# Fitting a nanobody to a charged helix and its neighboring loops

How do you grip a greasy patch surrounded by charges? That is the problem posed by this site on a BFD-like [2Fe-2S]-binding domain-containing protein from Bacillota. One helix displays methionine, tyrosine and leucine among acidic and basic side chains, and nearby loops add more positive charge.

Target sequence: MALEMEKYLKVRKAQVQGARTVDELKKISDIVIENEEELKEVETLIKNACKCKNVSIETIVEAVKNGADTVEKVGEVTKAGTGCGRCKGIISNIIENKR

Starting nanobody: QVQLQESGGGLVQAGGSLRLSCTTSGRTDSIEVLSWFRQAPGEEREFVGAIIWDDGITYYADSVKGRFTISRDNAKNTFYLQMNSLKTEDTAVYYCAAWGWDTTGPSEEPDYWGQGTQVTVSS

Predicted structure:
């Protein structure tokens, strides 16, 4: 079962603000994770940056550490943000914070 | 900024169908979730349904499940609410609304709203 929409939005907004783990998510969001199924969905979601190109946060972090210092350069290396563009906020946060 | 404009409202007989459109403009690539709400006279605004842009997962209020379908047409920057098997209690002003990834607003309320379109279902 997919996450409730409100919980989905809490995870995505937290990612744009720099959360990378469930513990970090809980520190900046009032999300309530009610069962093991929800926890698994949140753990999967928090690690993903771009669903339309299937690019993980880890892949983008590696590109940034190897010198991709703009959203455009990250897209050239990883394809993240080159489809619908909705993950650009997460990419920008990763560029700024290198994590 | 995202601008939202509804269209397609009107008068329809109970049992009939109607398709509403929500045309999006501006920074449309910032939309994470597009949703429909409705408000009947003298009632509070209620959630109708939503679609998550990335994976197309849809959500519906129990009162409309099986009768209403949300879809999108990316080429036209337009989202749709297909309403089938309409009942008189579906009479309301229908609003499209959106949550954006580029905002820090609360997740409980949409960041952007349209102006609404009237749907009237007669018996």
């Amino acid at each position: 079962m997919a996450l409730e929409m409100e919980k989905y939005l809490k995870v995505r907004k937290a990612q744009v603000q720099g959360a990378r783990t469930v513990d970090e998510l809980k520190k900046i969001s009032d999300i309530v994770i009610e069962n093991e199924e929800e926890l698994k969905e949140v753990e999967t979601l928090i690690k993903n940056a771009c669903k339309c190109k299937n690019v993980s946060i880890e892949t983008i972090v590696e590109a940034v550490k190897n010198g991709a210092d703009t959203v455009e350069k990250v897209g050239e290396v990883t394809k993240a943000g080159t489809g619908c563009g909705r993950c650009k906020g997460i990419i920008s946060n990763i560029i700024e914070n290198k994590r | 900024q995202v601008q939202l404009q509804e269209s397609g409202g009107g008068l329809v007989q109970a049992g009939g169908s109607l398709r509403l459109s929500c045309t999006t403009s501006g920074r449309t690539d910032s939309i994470e979730v597009l949703s429909w709400f409705r408000q009947a006279p003298g009632e509070e605004r209620e959630f109708v349904g939503a679609i998550i842009w990335d994976d197309g997962i849809t959500y519906y209020a129990d009162s409309v499940k099986g009768r209403f379908t949300i879809s999108r047409d990316n080429a036209k920057n337009t989202f749709y609410l297909q309403m089938n098997s309409l009942k008189t209690e579906d009479t309301a002003v229908y609003y499209c609304a959106a949550w954006g990834w580029d905002t820090t607003g609360p997740s409980e309320e949409p960041d952007y709203w349209g102006q609404g379109t009237q749907v009237t279902v007669s018996s």

Every structure and binding effect here comes from computational prediction, with nothing measured. Numbering is sequential along each chain and follows no antibody scheme.

Initially, binder V33 and W99 cover target M5 and L9, while binder E32 pairs with target R12. Each step mutates the current lead, the best design so far.

## CDR3 and the helix lysines

In which direction does S107P/D111T push predicted binding? Downward. Binder S107 rests against target L9, and binder D111 forms a salt bridge with target K13. The variant cannot be placed reliably, so its contacts are unknown. Proline may constrain the loop, and threonine removes a charge, but their effects cannot be separated.

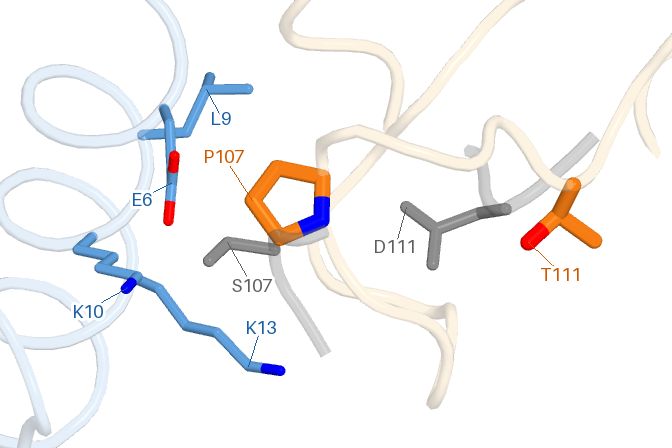
S107P/D111T, with old side chains in gray, new ones in orange, and target E6, L9, K10 and K13 in blue. Dashes in these pictures mark polar contacts in a single prediction; the text goes by what most predictions agree on, which may be fewer bonds.

Is E108Q expected to strengthen binding? No, it is probably neutral. Binder E108 pairs with target K10 but also lies near the target's acidic E6 and D30. Glutamine only grazes E6, so lost attraction and relieved repulsion may cancel.

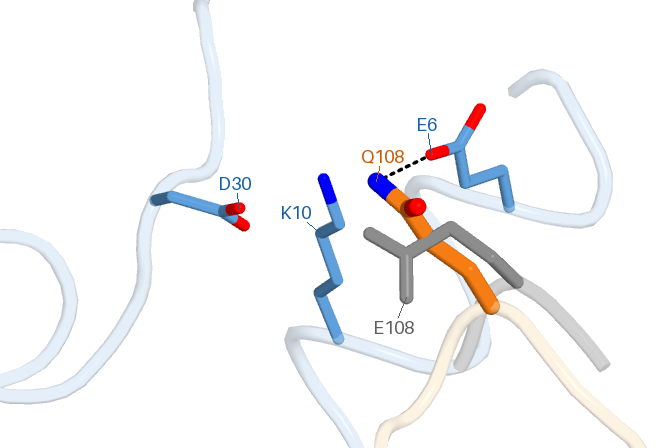
E108Q beside target E6, K10 and D30.

What's the computed effect of S107W/D111S? Neutral. Tryptophan keeps the contact with target L9 and reaches K13, but the binder's salt bridges to K10 and K13 disappear, plausibly offsetting the extra packing. The starting design remains the current lead.

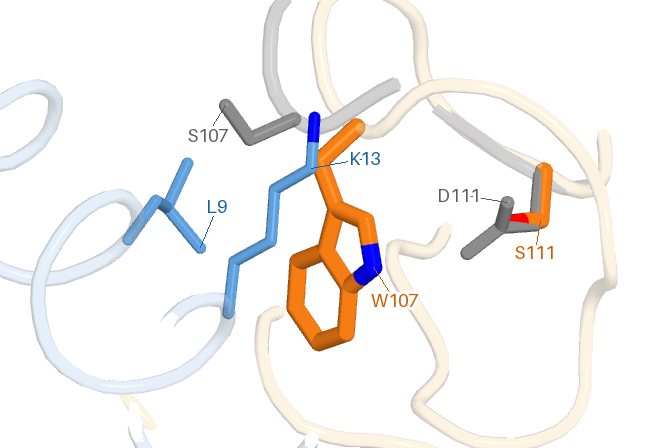
S107W/D111S near target L9 and K13, with the old binder laid onto the new pose.

Does W101I/S107E do anything to modelled binding? Yes, it strengthens it. Binder W101 lies on the target loop at R86, K88 and G89, whereas isoleucine settles against helix residues R12 and V16. Binder E107 adds salt bridges to target K10 and K13, although binder D111 loses its own. Either mutation could drive the gain, and both carry forward.

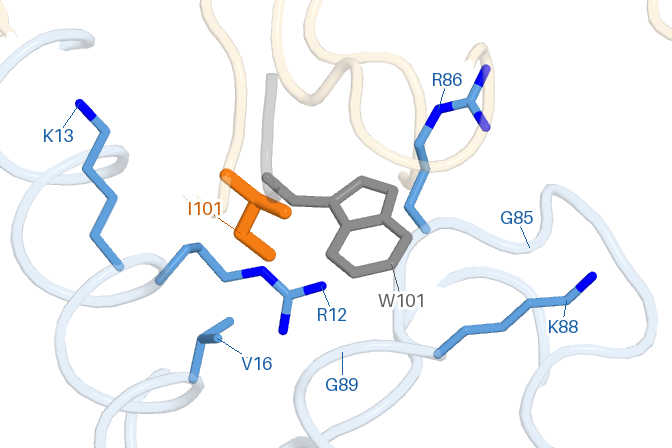
W101I among target R12, V16, R86, K88 and G89.

Up, down or flat: where does A50W/E107H send predicted binding? Down. Binder A50 only brushes target M5, and tryptophan may not fit there. Mostly neutral histidine would also forfeit the salt bridges of binder E107. With no trustworthy pose for the variant, both explanations are tentative.

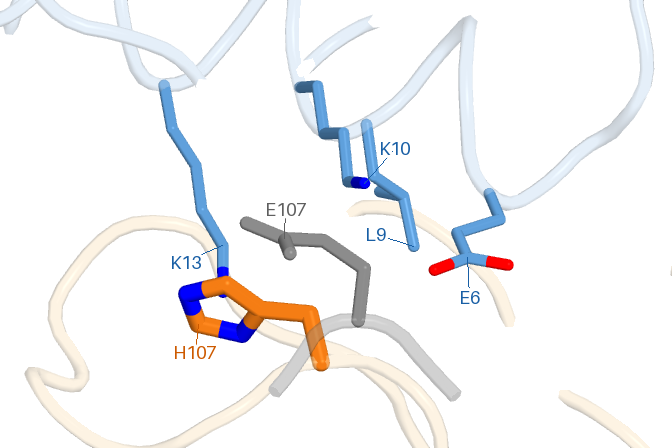
E107H facing target E6, L9, K10 and K13.

## The hydrophobic patch and the target's N-terminus

How should W99Y rank against the current lead in computed binding? Above it. Tyrosine covers target M5 and L9 as tryptophan does, while binder V33, Y59 and I101 gain contacts with target Y8, E4 and K13, respectively. The smaller ring may let its neighbors settle closer. Y99 is kept.

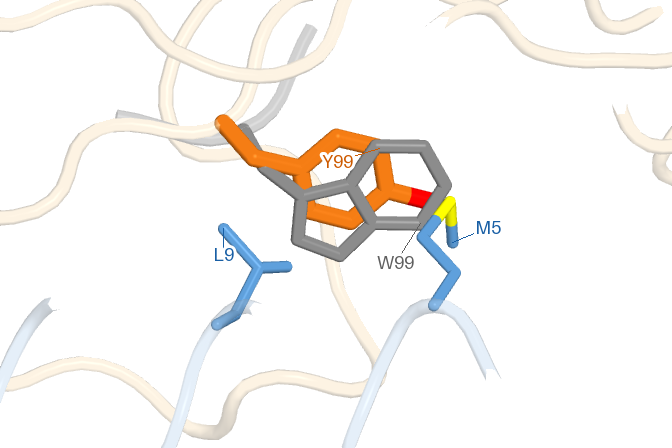
W99Y against target M5 and L9.

Which way does Y59N move predicted binding? Downward. Binder Y59 hydrogen-bonds to the backbone of target L3 and lies across E4 and M5. Asparagine scarcely reaches M5, and binder I57 loses hold of target A2. The short amide apparently cannot replace the ring's reach and surface.

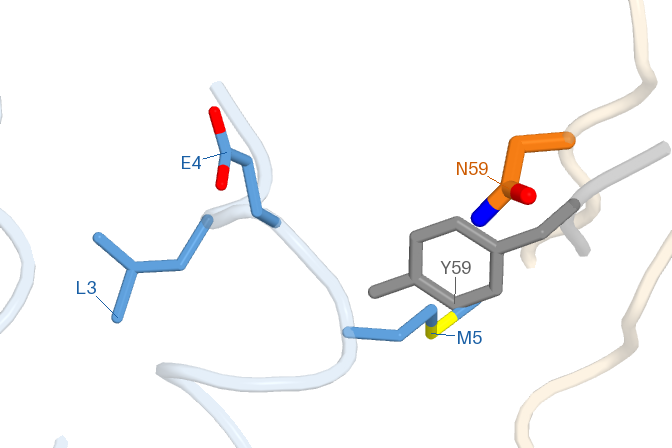
Y59N beside target L3, E4 and M5.

Is Y99I/I101W likely to improve modelled binding? No, it probably weakens it. Isoleucine at binder position 99 gives up target M5 and only skims L9. Tryptophan at 101 trades target R12 and K13 for R86 and G89, while binder E32 switches its salt bridge from R12 to R86. Together, these suggest a looser grip on the helix.

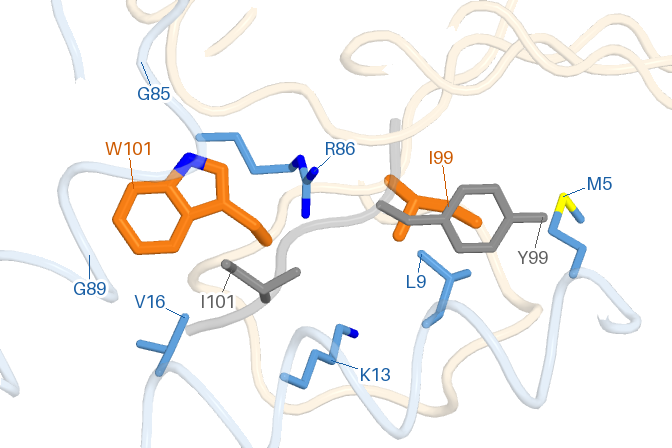
Y99I/I101W with target M5, L9, V16, R86 and G89.

What's the predicted effect of W53G/Y59F? Negative, and strongly so. Glycine removes the binder ring that leans on target C84 and R86, and phenylalanine lacks the hydroxyl for bonding to target L3. Either loss could matter, but no dependable complex emerges to show what happens.

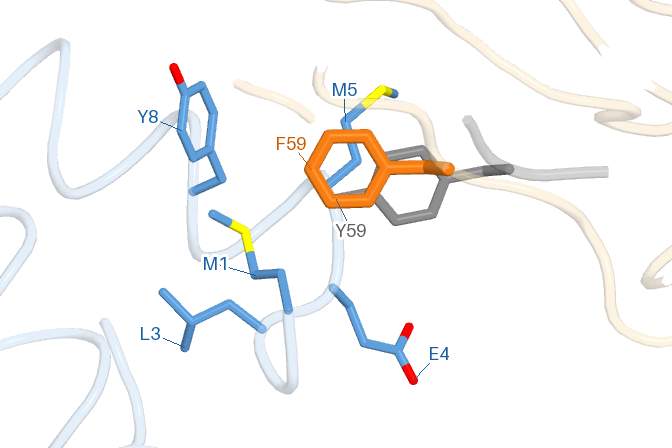
Y59F near target L3, E4, M5 and Y8.

Does I57T change computed binding at all? Not really. Binder I57 sits against target A2, and the smaller, more polar threonine hardly meets it. That contact seems to contribute little, and the current lead keeps isoleucine.

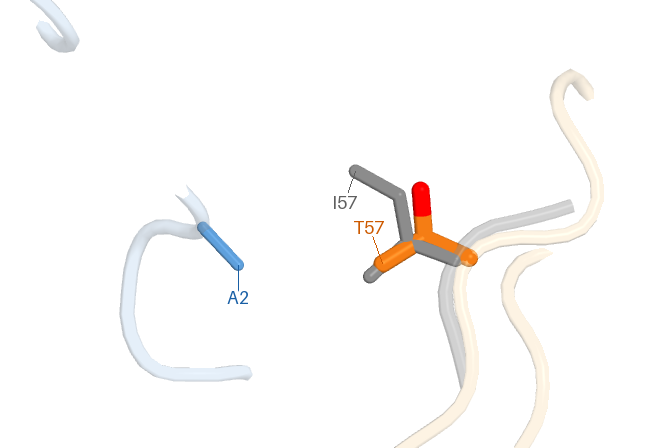
I57T next to target A2.

## CDR1 and CDR3, between helix and loop

Does L34Y leave predicted binding up, down or flat? Far down. Binder L34 has no stable target contact, and tyrosine merely grazes target R86. Elsewhere, new salt bridges form, but binder D55 loses its pairing with target K51 and binder V33 leaves target Y8. This position usually faces a nanobody's core, so extra bulk may distort the binding loops.

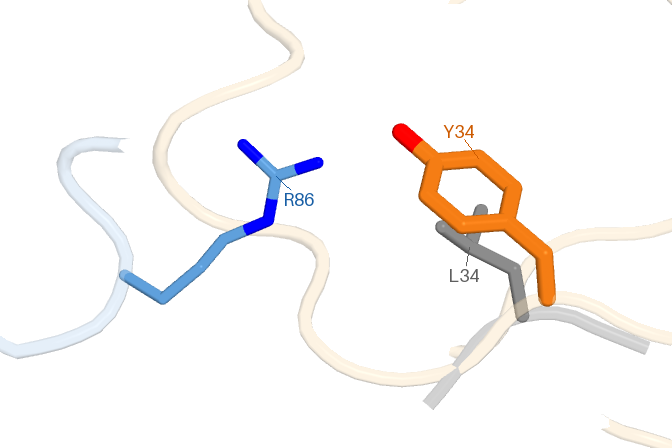
L34Y with target R86.

Where does I101W/E107P rank in modelled binding? Below the current lead. Tryptophan leaves target R12 and K13 for K88 and G89, while proline touches target K10 but cannot keep glutamate's salt bridges. Both mutations give up helix contacts, so neither can be blamed alone.

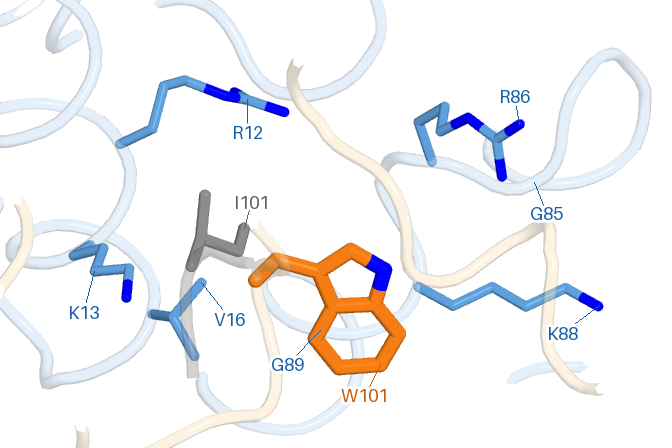
I101W among target R12, K13, V16, K88 and G89.

In which direction is E107D expected to push binding? Nowhere; it stays put. Aspartate retains the salt bridges to target K10 and K13 but loses glutamate's packing, and binder T103 and G105 lose their hydrogen bonds to K13. Charge seems to matter more than length in this swap. The current lead retains E107.

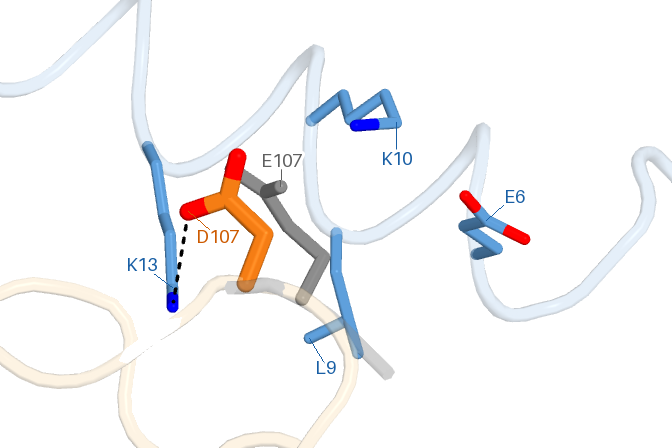
E107D facing target E6, L9, K10 and K13.

Is G100Y predicted to strengthen binding? Yes, it likely does, and it carries forward. Local contacts do not explain why: glycine brushes target L9 and K13, and tyrosine only brushes K13. The benefit may be indirect, since binder D29 gains a backbone hydrogen bond with target G85, and binder S30 and D54 gain packing against target G85 and R86, respectively.

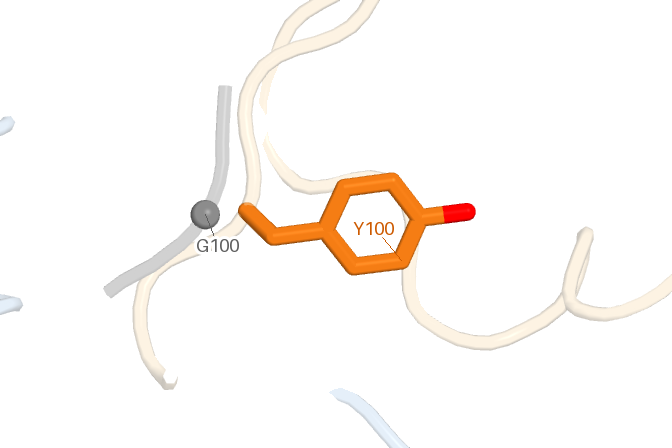
G100Y, with no target residue close enough to draw.

What verdict describes the computed effect of D111N? Negative. Binder D111 now has only a glancing contact with target K13, and asparagine makes no lasting contact. So small a change explains little, though longer-range attraction to the helix's basic residues may be lost.

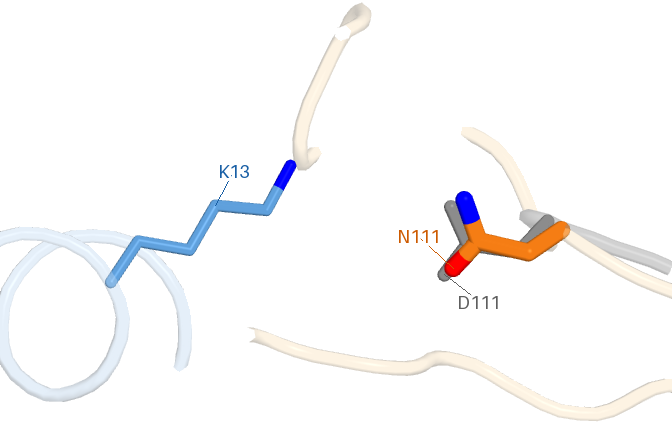
D111N near target K13.

Does Y59R/D102Q make any difference to predicted binding? Yes, it weakens it greatly. Arginine replaces the ring lying on target E4 and M5 with a flexible, charged chain, while binder D102 has no consistent target partner. The variant yields no convincing pose. Position 59 is the natural suspect, but this pair does not isolate it.

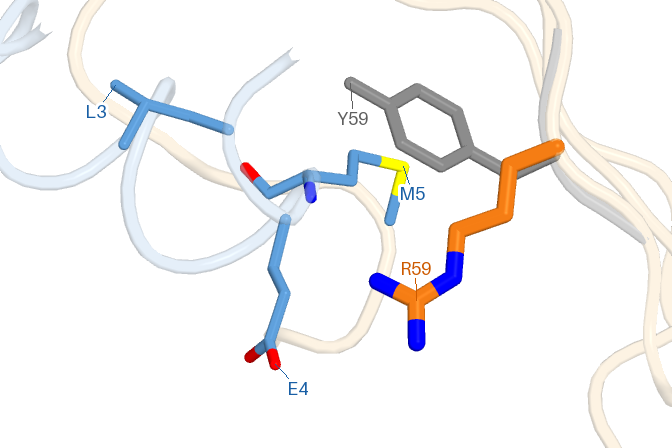
Y59R near target L3, E4 and M5, with the variant laid onto the earlier design's pose.

Up, down or flat: what does Y100V/I101F do to modelled binding? Sharply down. Valine, like tyrosine, only skims target K13. Phenylalanine keeps target R12 but loses isoleucine's contacts with K13 and V16, and binder Y99 comes away from target M5. The pair may reshape CDR3 so that it follows the helix less closely.

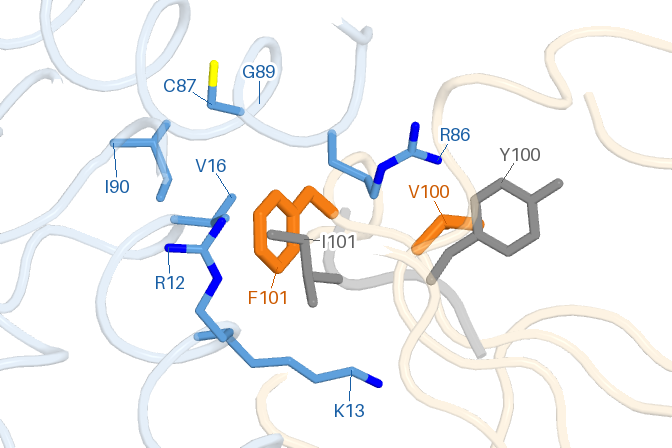
Y100V/I101F with target R12, K13, V16 and R86.

## What this target wants

The best design overall carries W99Y/G100Y/W101I/S107E. It is predicted to bind far better than the starting nanobody, with moderate confidence in its modelled interface.

Final sequence: QVQLQESGGGLVQAGGSLRLSCTTSGRTDSIEVLSWFRQAPGEEREFVGAIIWDDGITYYADSVKGRFTISRDNAKNTFYLQMNSLKTEDTAVYYCAAYYIDTTGPEEEPDYWGQGTQVTVSS

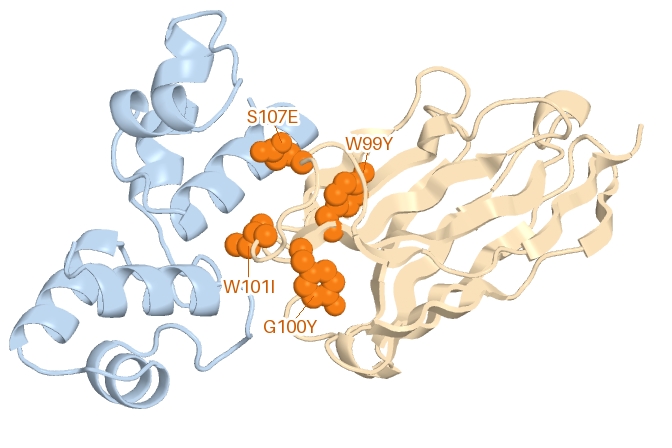
The final complex, with the target pale blue, the binder pale orange and the mutated side chains as orange spheres.

Along the helix, the predictions favor tyrosine at binder position 99 over target M5 and L9, isoleucine at 101 against target R12, K13 and V16, and an acid at 107 near the target's lysines. The gain from the last two appears only as a pair.

Around that center, they favor binder Y59 at the target's N-terminus and, for less clear reasons, binder Y100 and D111. The best model also keeps binder W53 against target R86, with binder E32, D54 and D55 pairing with target R12, R86 and K51, respectively. Binder positions 57 and 108 tolerate the substitutions tried.

The predictions disfavor tyrosine at binder position 34 and asparagine at 59 or 111. On evidence from paired mutations only, they also argue against aromatic rings at 101, proline at 107 and stripping the side chain from 53.